Substitutions in an antibody Fv against a four-helix bundle protein

Our starting design is an antibody Fv that lies across the helices of its target, a four-helix bundle protein from Candidatus Saccharibacteria. All the structures and effects on binding we discuss come from prediction, with no laboratory measurement behind them. Residues are numbered sequentially along each chain, without an antibody numbering scheme.

The target sequence: MVGKITSFESLTVWQETQLFAVEVYKATRTFPKEELFAITSQLRRAATSISANIAEGFGRTAVNDKVRFYTMAYGSLLEVKNFPYLSEKLGYLRKDRLDNLIEQSVACQKLINAFKTGLKNGQ

The starting design: VH: QVQLQESGGGLVQPRGSLKLSCAASGFIFDNKHMNWVRQAPGKGLEWVARIEHEYYNYATYYADSVRDRFTISRDDSQSMLYLQMNNLKTEDTGIYYCVRDRFGGGLGYWGQGTTLTVSS VL: DIQLTQSPSSLAVSAGEKVTMNCKSSQNLLLPGYNINSLAWYRQKPGQSPKLLIYWASDRASGVPDRFTGSGSGTDFTLTISSVQAEDLAVYYCKQDYSGPTFGGGTKLEIK

On the heavy-chain side, CDR-H1 and CDR-H2 meet the target around Glu16, Leu19 and Glu23, with CDR-H1 also reaching Arg97 and Asn100. In CDR-H3, heavy-chain Arg100 forms a salt bridge with target Glu103. The light-chain loops cover target Thr12 and Val13 and the stretch from Lys110 to Thr117. Each new design is built on the best so far and compared with it. We call that the reference, and for now it is the starting design.

We begin with valine in place of heavy-chain Phe103, and the design ranks far worse. The phenylalanine, in CDR-H3, rests against target Asn100, Glu103 and Gln104. With valine, the complex cannot be modelled with confidence, so we have no new contacts to inspect. In these surroundings, the smaller side chain probably leaves too much of the helix uncovered.

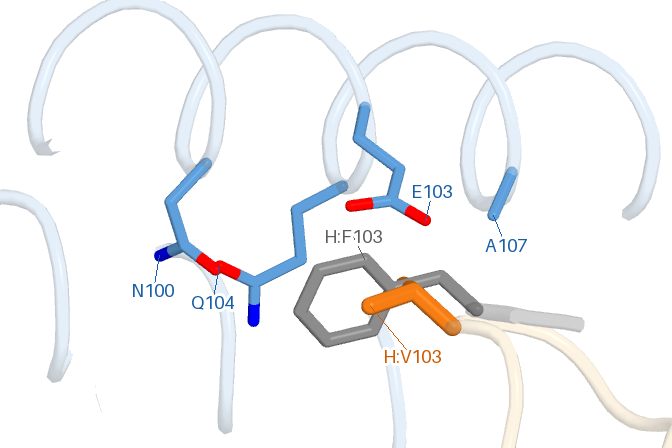
Valine in place of heavy-chain Phe103 near target Asn100, Glu103, Gln104 and Ala107, with the old side chain gray, the new one orange and target residues blue. Here and below, any dashes link polar atoms that lie close in one sampled model; only those that persist from model to model count as bonds in the text.

The next design has threonine in place of heavy-chain Ile28, methionine in place of heavy-chain Tyr55, lysine in place of heavy-chain Tyr109 and phenylalanine in place of light-chain Tyr98. Computed binding goes down sharply. In the reference, Ile28 leans on target Arg97 and Asn100, Tyr55 covers Leu19 and Val22, Tyr109 grazes Glu103, and Tyr98 meets Val2. No reliable arrangement emerges, and we cannot single out a cause.

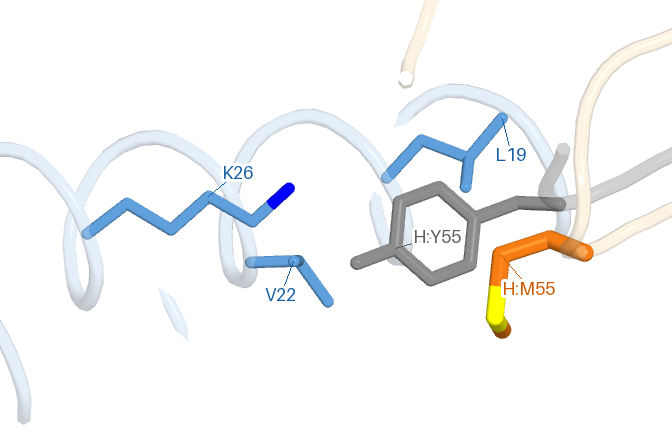
Methionine in place of heavy-chain Tyr55, with target Leu19, Val22 and Lys26.

Now take methionine in place of heavy-chain Asp30, valine in place of heavy-chain Tyr55, glutamate in place of light-chain Trp56 and leucine in place of light-chain Tyr98. The calculation strongly disfavors this set. Removing Asp30 should relieve repulsion with target Glu23, but three aromatic rings also go, including the tryptophan that lies against target Lys110 and Leu111. Lost packing may outweigh any relief, though the Fv's placement is too uncertain to tell.

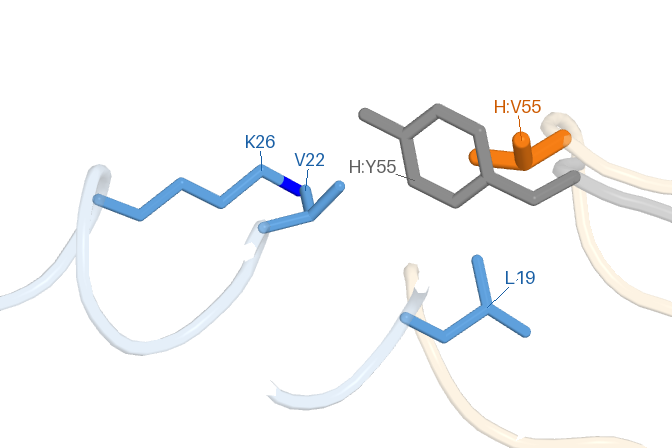
Valine in place of heavy-chain Tyr55, laid onto the reference pose, with target Leu19, Val22 and Lys26.

With valine in place of light-chain Tyr34, the modelled interface deteriorates severely. This CDR-L1 tyrosine hydrogen-bonds to the target backbone at Thr12 and Val13 while nestling against Val13, Leu111 and Phe115. Valine has neither the reach nor the hydroxyl for that role, which may be why no dependable complex is found.

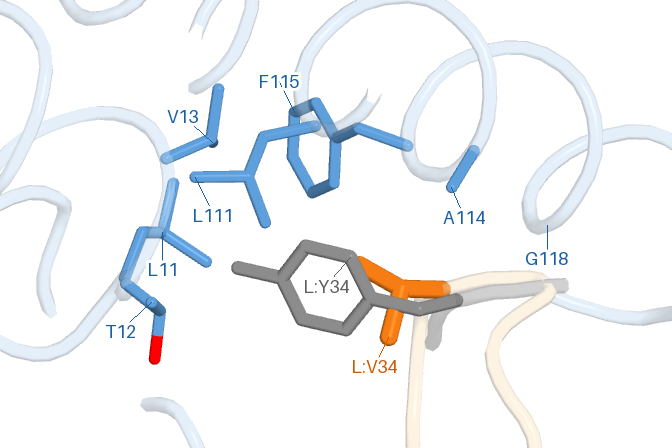
Valine in place of light-chain Tyr34, with target residues including Thr12, Val13, Leu111 and Phe115.

Threonine in place of heavy-chain Ile28, this time alone, ranks far worse. The isoleucine in CDR-H1 lies along target Arg97 and Asn100, and without it the pose becomes uncertain. Even polar residues such as arginine offer hydrocarbon surface, and the shorter, more polar threonine presumably covers it less well.

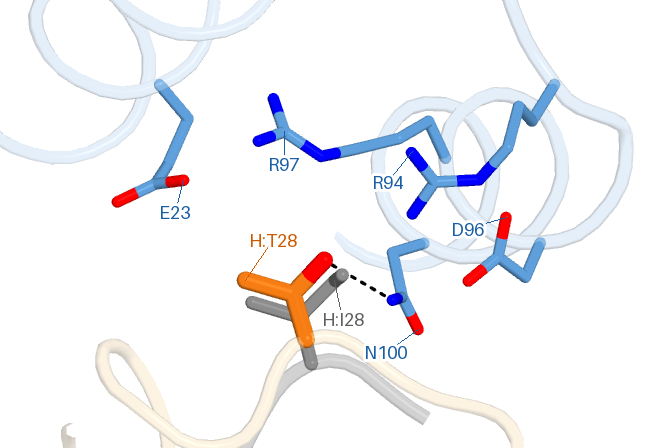
Threonine in place of heavy-chain Ile28, with target residues including Asp96, Arg97 and Asn100.

Asparagine in place of light-chain Gly33 leaves computed binding about level. The glycine only brushes the target near Phe115, whereas asparagine settles against that ring. However, light-chain Asn35 loses its backbone hydrogen bond to target Ala114, and light-chain Trp56 comes away from Leu111. Heavy-chain Asp30 also stops crowding Glu23. Gains and losses seem to cancel, and we keep the reference.

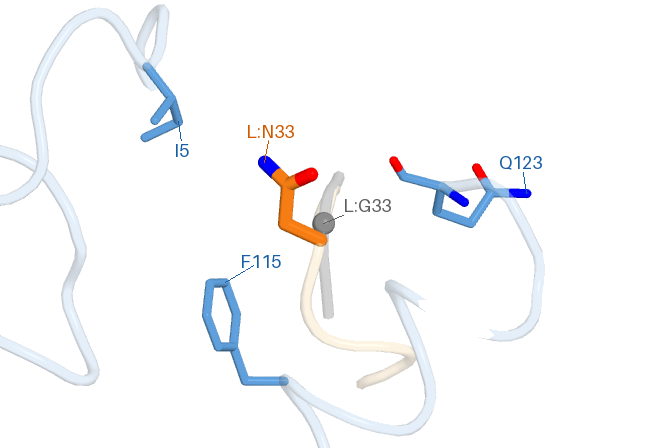
Asparagine in place of light-chain Gly33, with target Ile5, Phe115 and Gln123.

Next comes glycine in place of heavy-chain Phe103, and the design ranks much worse. No side chain remains to cover target Asn100, Glu103 and Gln104, and glycine may also loosen the loop. The prediction offers no trustworthy pose.

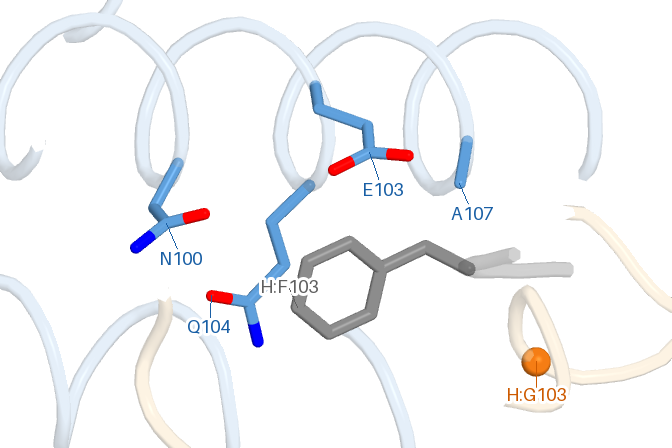
Glycine in place of heavy-chain Phe103, with target Asn100, Glu103, Gln104 and Ala107.

Phenylalanine in place of light-chain Tyr34 is heavily disfavored by the calculation. The ring survives and only the hydroxyl goes, yet the complex is no longer placed reliably. Together with the valine result, this suggests that hydrogen bonding to the target backbone at Thr12 and Val13 matters, and that hydrophobic bulk alone is insufficient.

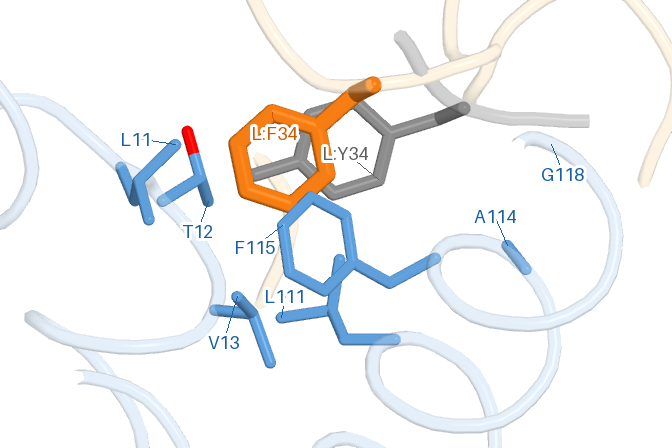
Phenylalanine in place of light-chain Tyr34, with target residues including Thr12, Val13, Leu111 and Phe115.

With glutamine in place of heavy-chain Phe103, computed binding goes down steeply. An amide might seem a natural partner for target Asn100, Glu103 and Gln104, but no convincing pose results. A flexible polar chain apparently cannot stand in for the ring's broad surface.

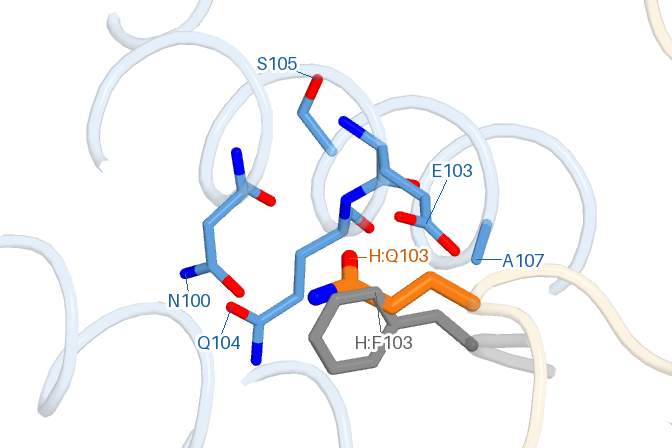
Glutamine in place of heavy-chain Phe103, laid onto the reference pose, with target residues including Asn100, Glu103 and Gln104.

Another design combines aspartate in place of heavy-chain Tyr55 with three light-chain substitutions: tyrosine in place of Leu31, phenylalanine in place of Tyr34 and phenylalanine in place of Trp56. It ranks far worse, and its pose is unresolved. Leu31 only skims target Met1 and Val2, but the set also puts a charge where a ring covers target Leu19 and Val22, and shrinks the ring on Lys110 and Leu111. Losing the Tyr34 hydroxyl could suffice, as we saw, so we learn little about the others.

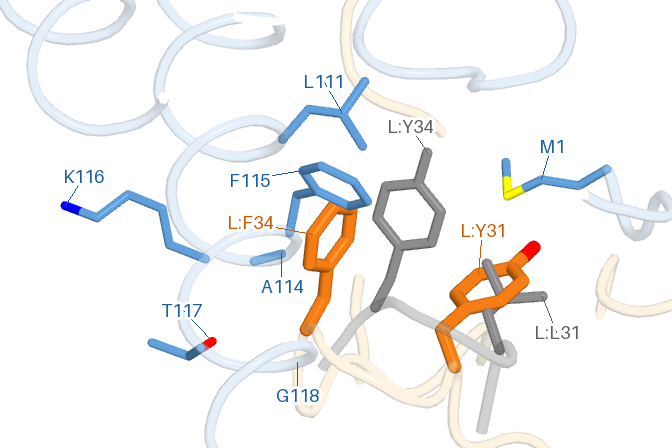
Phenylalanine in place of light-chain Tyr34 and tyrosine in place of light-chain Leu31, laid onto the reference pose, with target residues including Met1, Leu111, Ala114 and Phe115.

Leucine in place of heavy-chain Phe103 makes the modelled interface deteriorate greatly. Leucine keeps the hydrophobic character but lacks the flat face that meets target Asn100, Glu103 and Gln104, and again the placement is unreliable. With the rest of the Fv as it is, size and shape appear to count here.

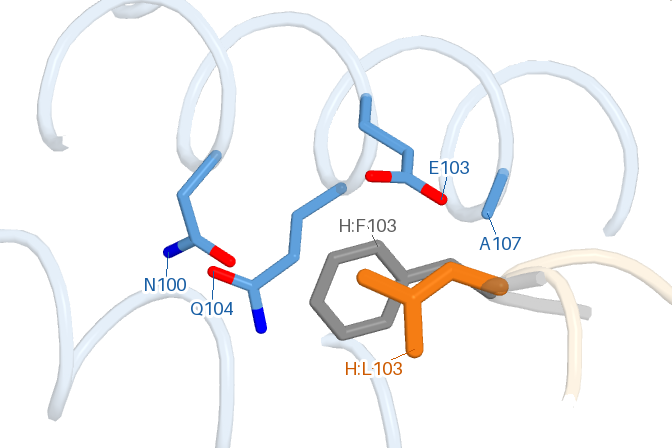
Leucine in place of heavy-chain Phe103, with target Asn100, Glu103, Gln104 and Ala107.

With glutamate in place of heavy-chain Asp101, the design ranks better. This CDR-H3 substitution keeps the charge and adds one methylene group. Neither residue touches the target consistently, so contacts do not explain the result, although an effect on loop shape is conceivable. This design becomes the reference.

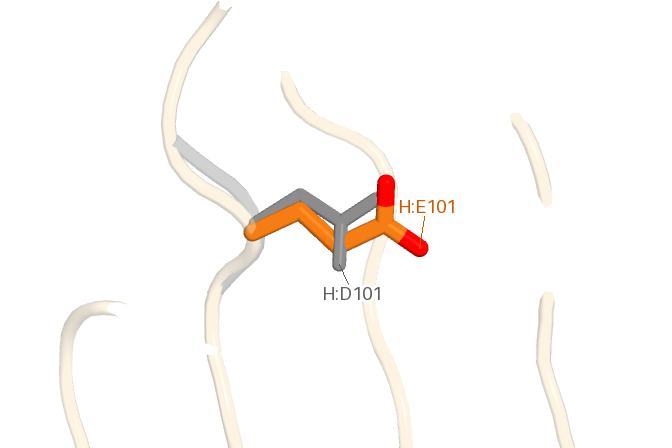
Glutamate in place of heavy-chain Asp101, with no target residue close enough to be drawn.

On that background we put glutamine in place of light-chain Gly33, and computed binding goes up. Where glycine grazes target Phe115 and Gly118, glutamine rests against Phe115. Light-chain Tyr34 gains contact with target Ala114, although Asn35 loses its backbone hydrogen bond there. The longer side chain may fit better than asparagine did, but the backgrounds differ. We carry Gln33 forward alongside heavy-chain Glu101.

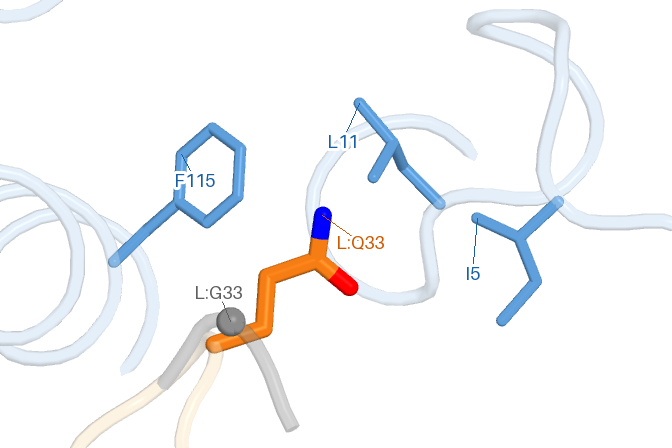
Glutamine in place of light-chain Gly33, with target Ile5, Leu11 and Phe115.

Now we have valine in place of heavy-chain Lys32, aspartate in place of heavy-chain Glu101, glycine in place of light-chain Gln33 and histidine in place of light-chain Pro101. The calculation disfavors the combination. The lysine's hydrogen bond to target Asn100 disappears, as does the packing of Gln33 on Phe115 and of light-chain Tyr34 on Ala114. Position 101 makes no lasting target contact in either chain, before or after. Heavy-chain Tyr109 gains packing and a hydrogen bond with target Glu103, apparently too little to compensate. Since both accepted substitutions are also undone, we cannot apportion the loss.

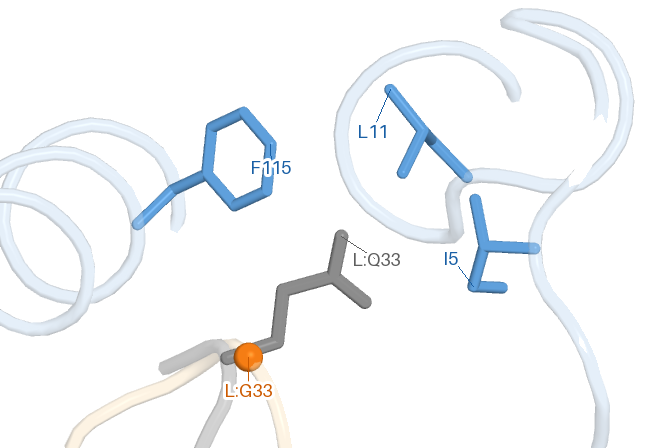
Glycine in place of light-chain Gln33, with target Ile5, Leu11 and Phe115.

Then consider valine in place of heavy-chain Phe103, tyrosine in place of heavy-chain Gly104, lysine in place of light-chain Leu31 and glycine in place of light-chain Gln33. The modelled interface improves. Valine keeps a backbone hydrogen bond to target Glu103 and packing on Glu103 and Gln104, while trading Asn100 for Ala107. Where Gly104 only brushes Ala107, tyrosine reaches target Thr12 and Leu111. Lys31 lies against Thr12 and hydrogen-bonds to it, whereas the leucine has no stable contact in the reference. Gly33 gives up the packing on Phe115, but light-chain Asn35 regains its backbone bond to Ala114.

Remember that valine alone at heavy-chain 103 was strongly disfavored. Perhaps the neighboring tyrosine supplies the missing surface, but no design isolates that effect. The whole set passes into the new reference.

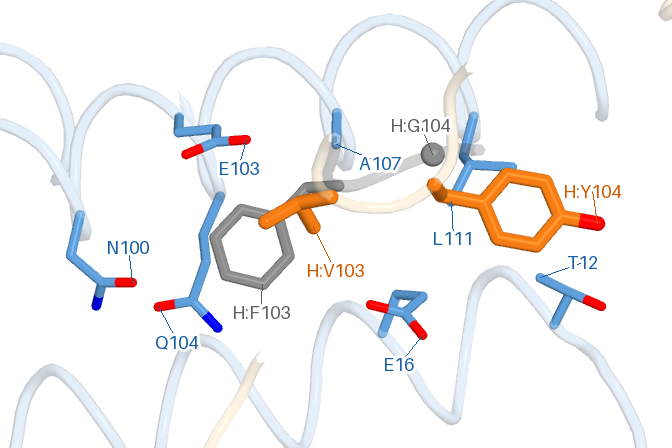
Valine in place of heavy-chain Phe103 and tyrosine in place of heavy-chain Gly104, with target residues including Thr12, Glu103, Gln104, Ala107 and Leu111.

Lysine in place of heavy-chain Tyr55 ranks worse. The CDR-H2 tyrosine covers target Leu19 and Val22, while lysine retains only Leu19, and nearby heavy-chain His53 loses its own contact with that leucine. A slender, charged side chain seems a poorer cover for this hydrophobic patch, so the tyrosine stays.

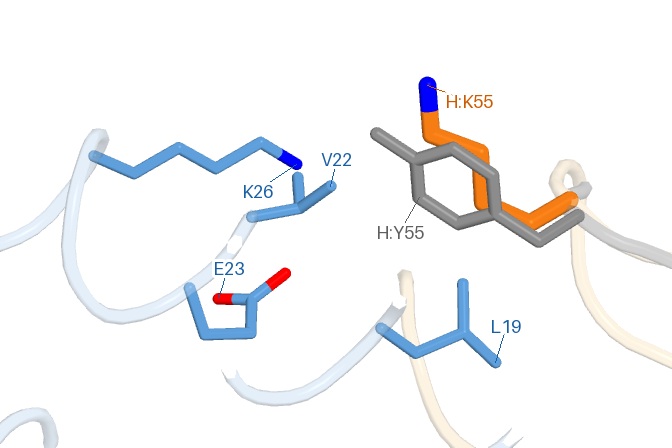
Lysine in place of heavy-chain Tyr55, with target Leu19, Val22, Glu23 and Lys26.

The best design overall therefore carries heavy-chain Glu101, Val103 and Tyr104 and light-chain Lys31, with light-chain position 33 back to glycine. It ranks far better than the start, and its interface is predicted with confidence.

Its sequence: VH: QVQLQESGGGLVQPRGSLKLSCAASGFIFDNKHMNWVRQAPGKGLEWVARIEHEYYNYATYYADSVRDRFTISRDDSQSMLYLQMNNLKTEDTGIYYCVRERVYGGLGYWGQGTTLTVSS VL: DIQLTQSPSSLAVSAGEKVTMNCKSSQNLLKPGYNINSLAWYRQKPGQSPKLLIYWASDRASGVPDRFTGSGSGTDFTLTISSVQAEDLAVYYCKQDYSGPTFGGGTKLEIK

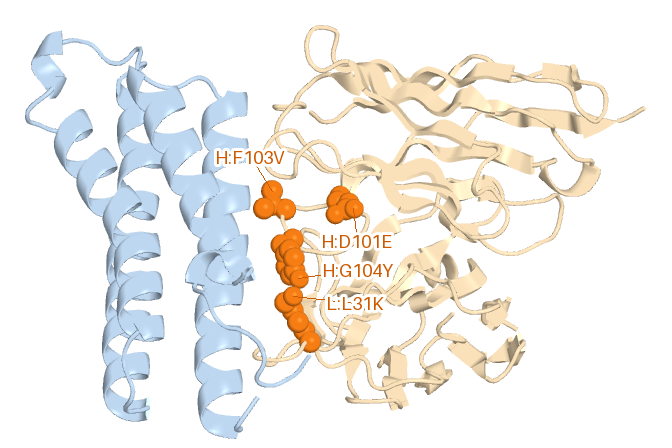
The whole final complex, with the target pale blue, the binder pale orange and the side chains that differ from the start as orange spheres.

So what does this target want from a binder? The predictions favor a tyrosine at light-chain 34, with both its ring and its hydroxyl, and broad hydrophobic cover from heavy-chain Ile28 on target Arg97 and Asn100 and from heavy-chain Tyr55 on Leu19 and Val22. In CDR-H3 they favor glutamate at 101 and an aromatic ring at the tip, either Phe103 or Tyr104 in company with Val103 and light-chain Lys31. The best model also retains the salt bridges from heavy-chain Arg100 to target Glu103 and from light-chain Asp59 to Lys110, the hydrogen bond from heavy-chain Lys32 to Asn100, and light-chain Trp56 against Lys110 and Leu111, though none is tested alone. The calculations argue against removing the light-chain Tyr34 hydroxyl, putting threonine at heavy-chain 28 or lysine at heavy-chain 55, and shrinking heavy-chain Phe103 without supplying contact elsewhere.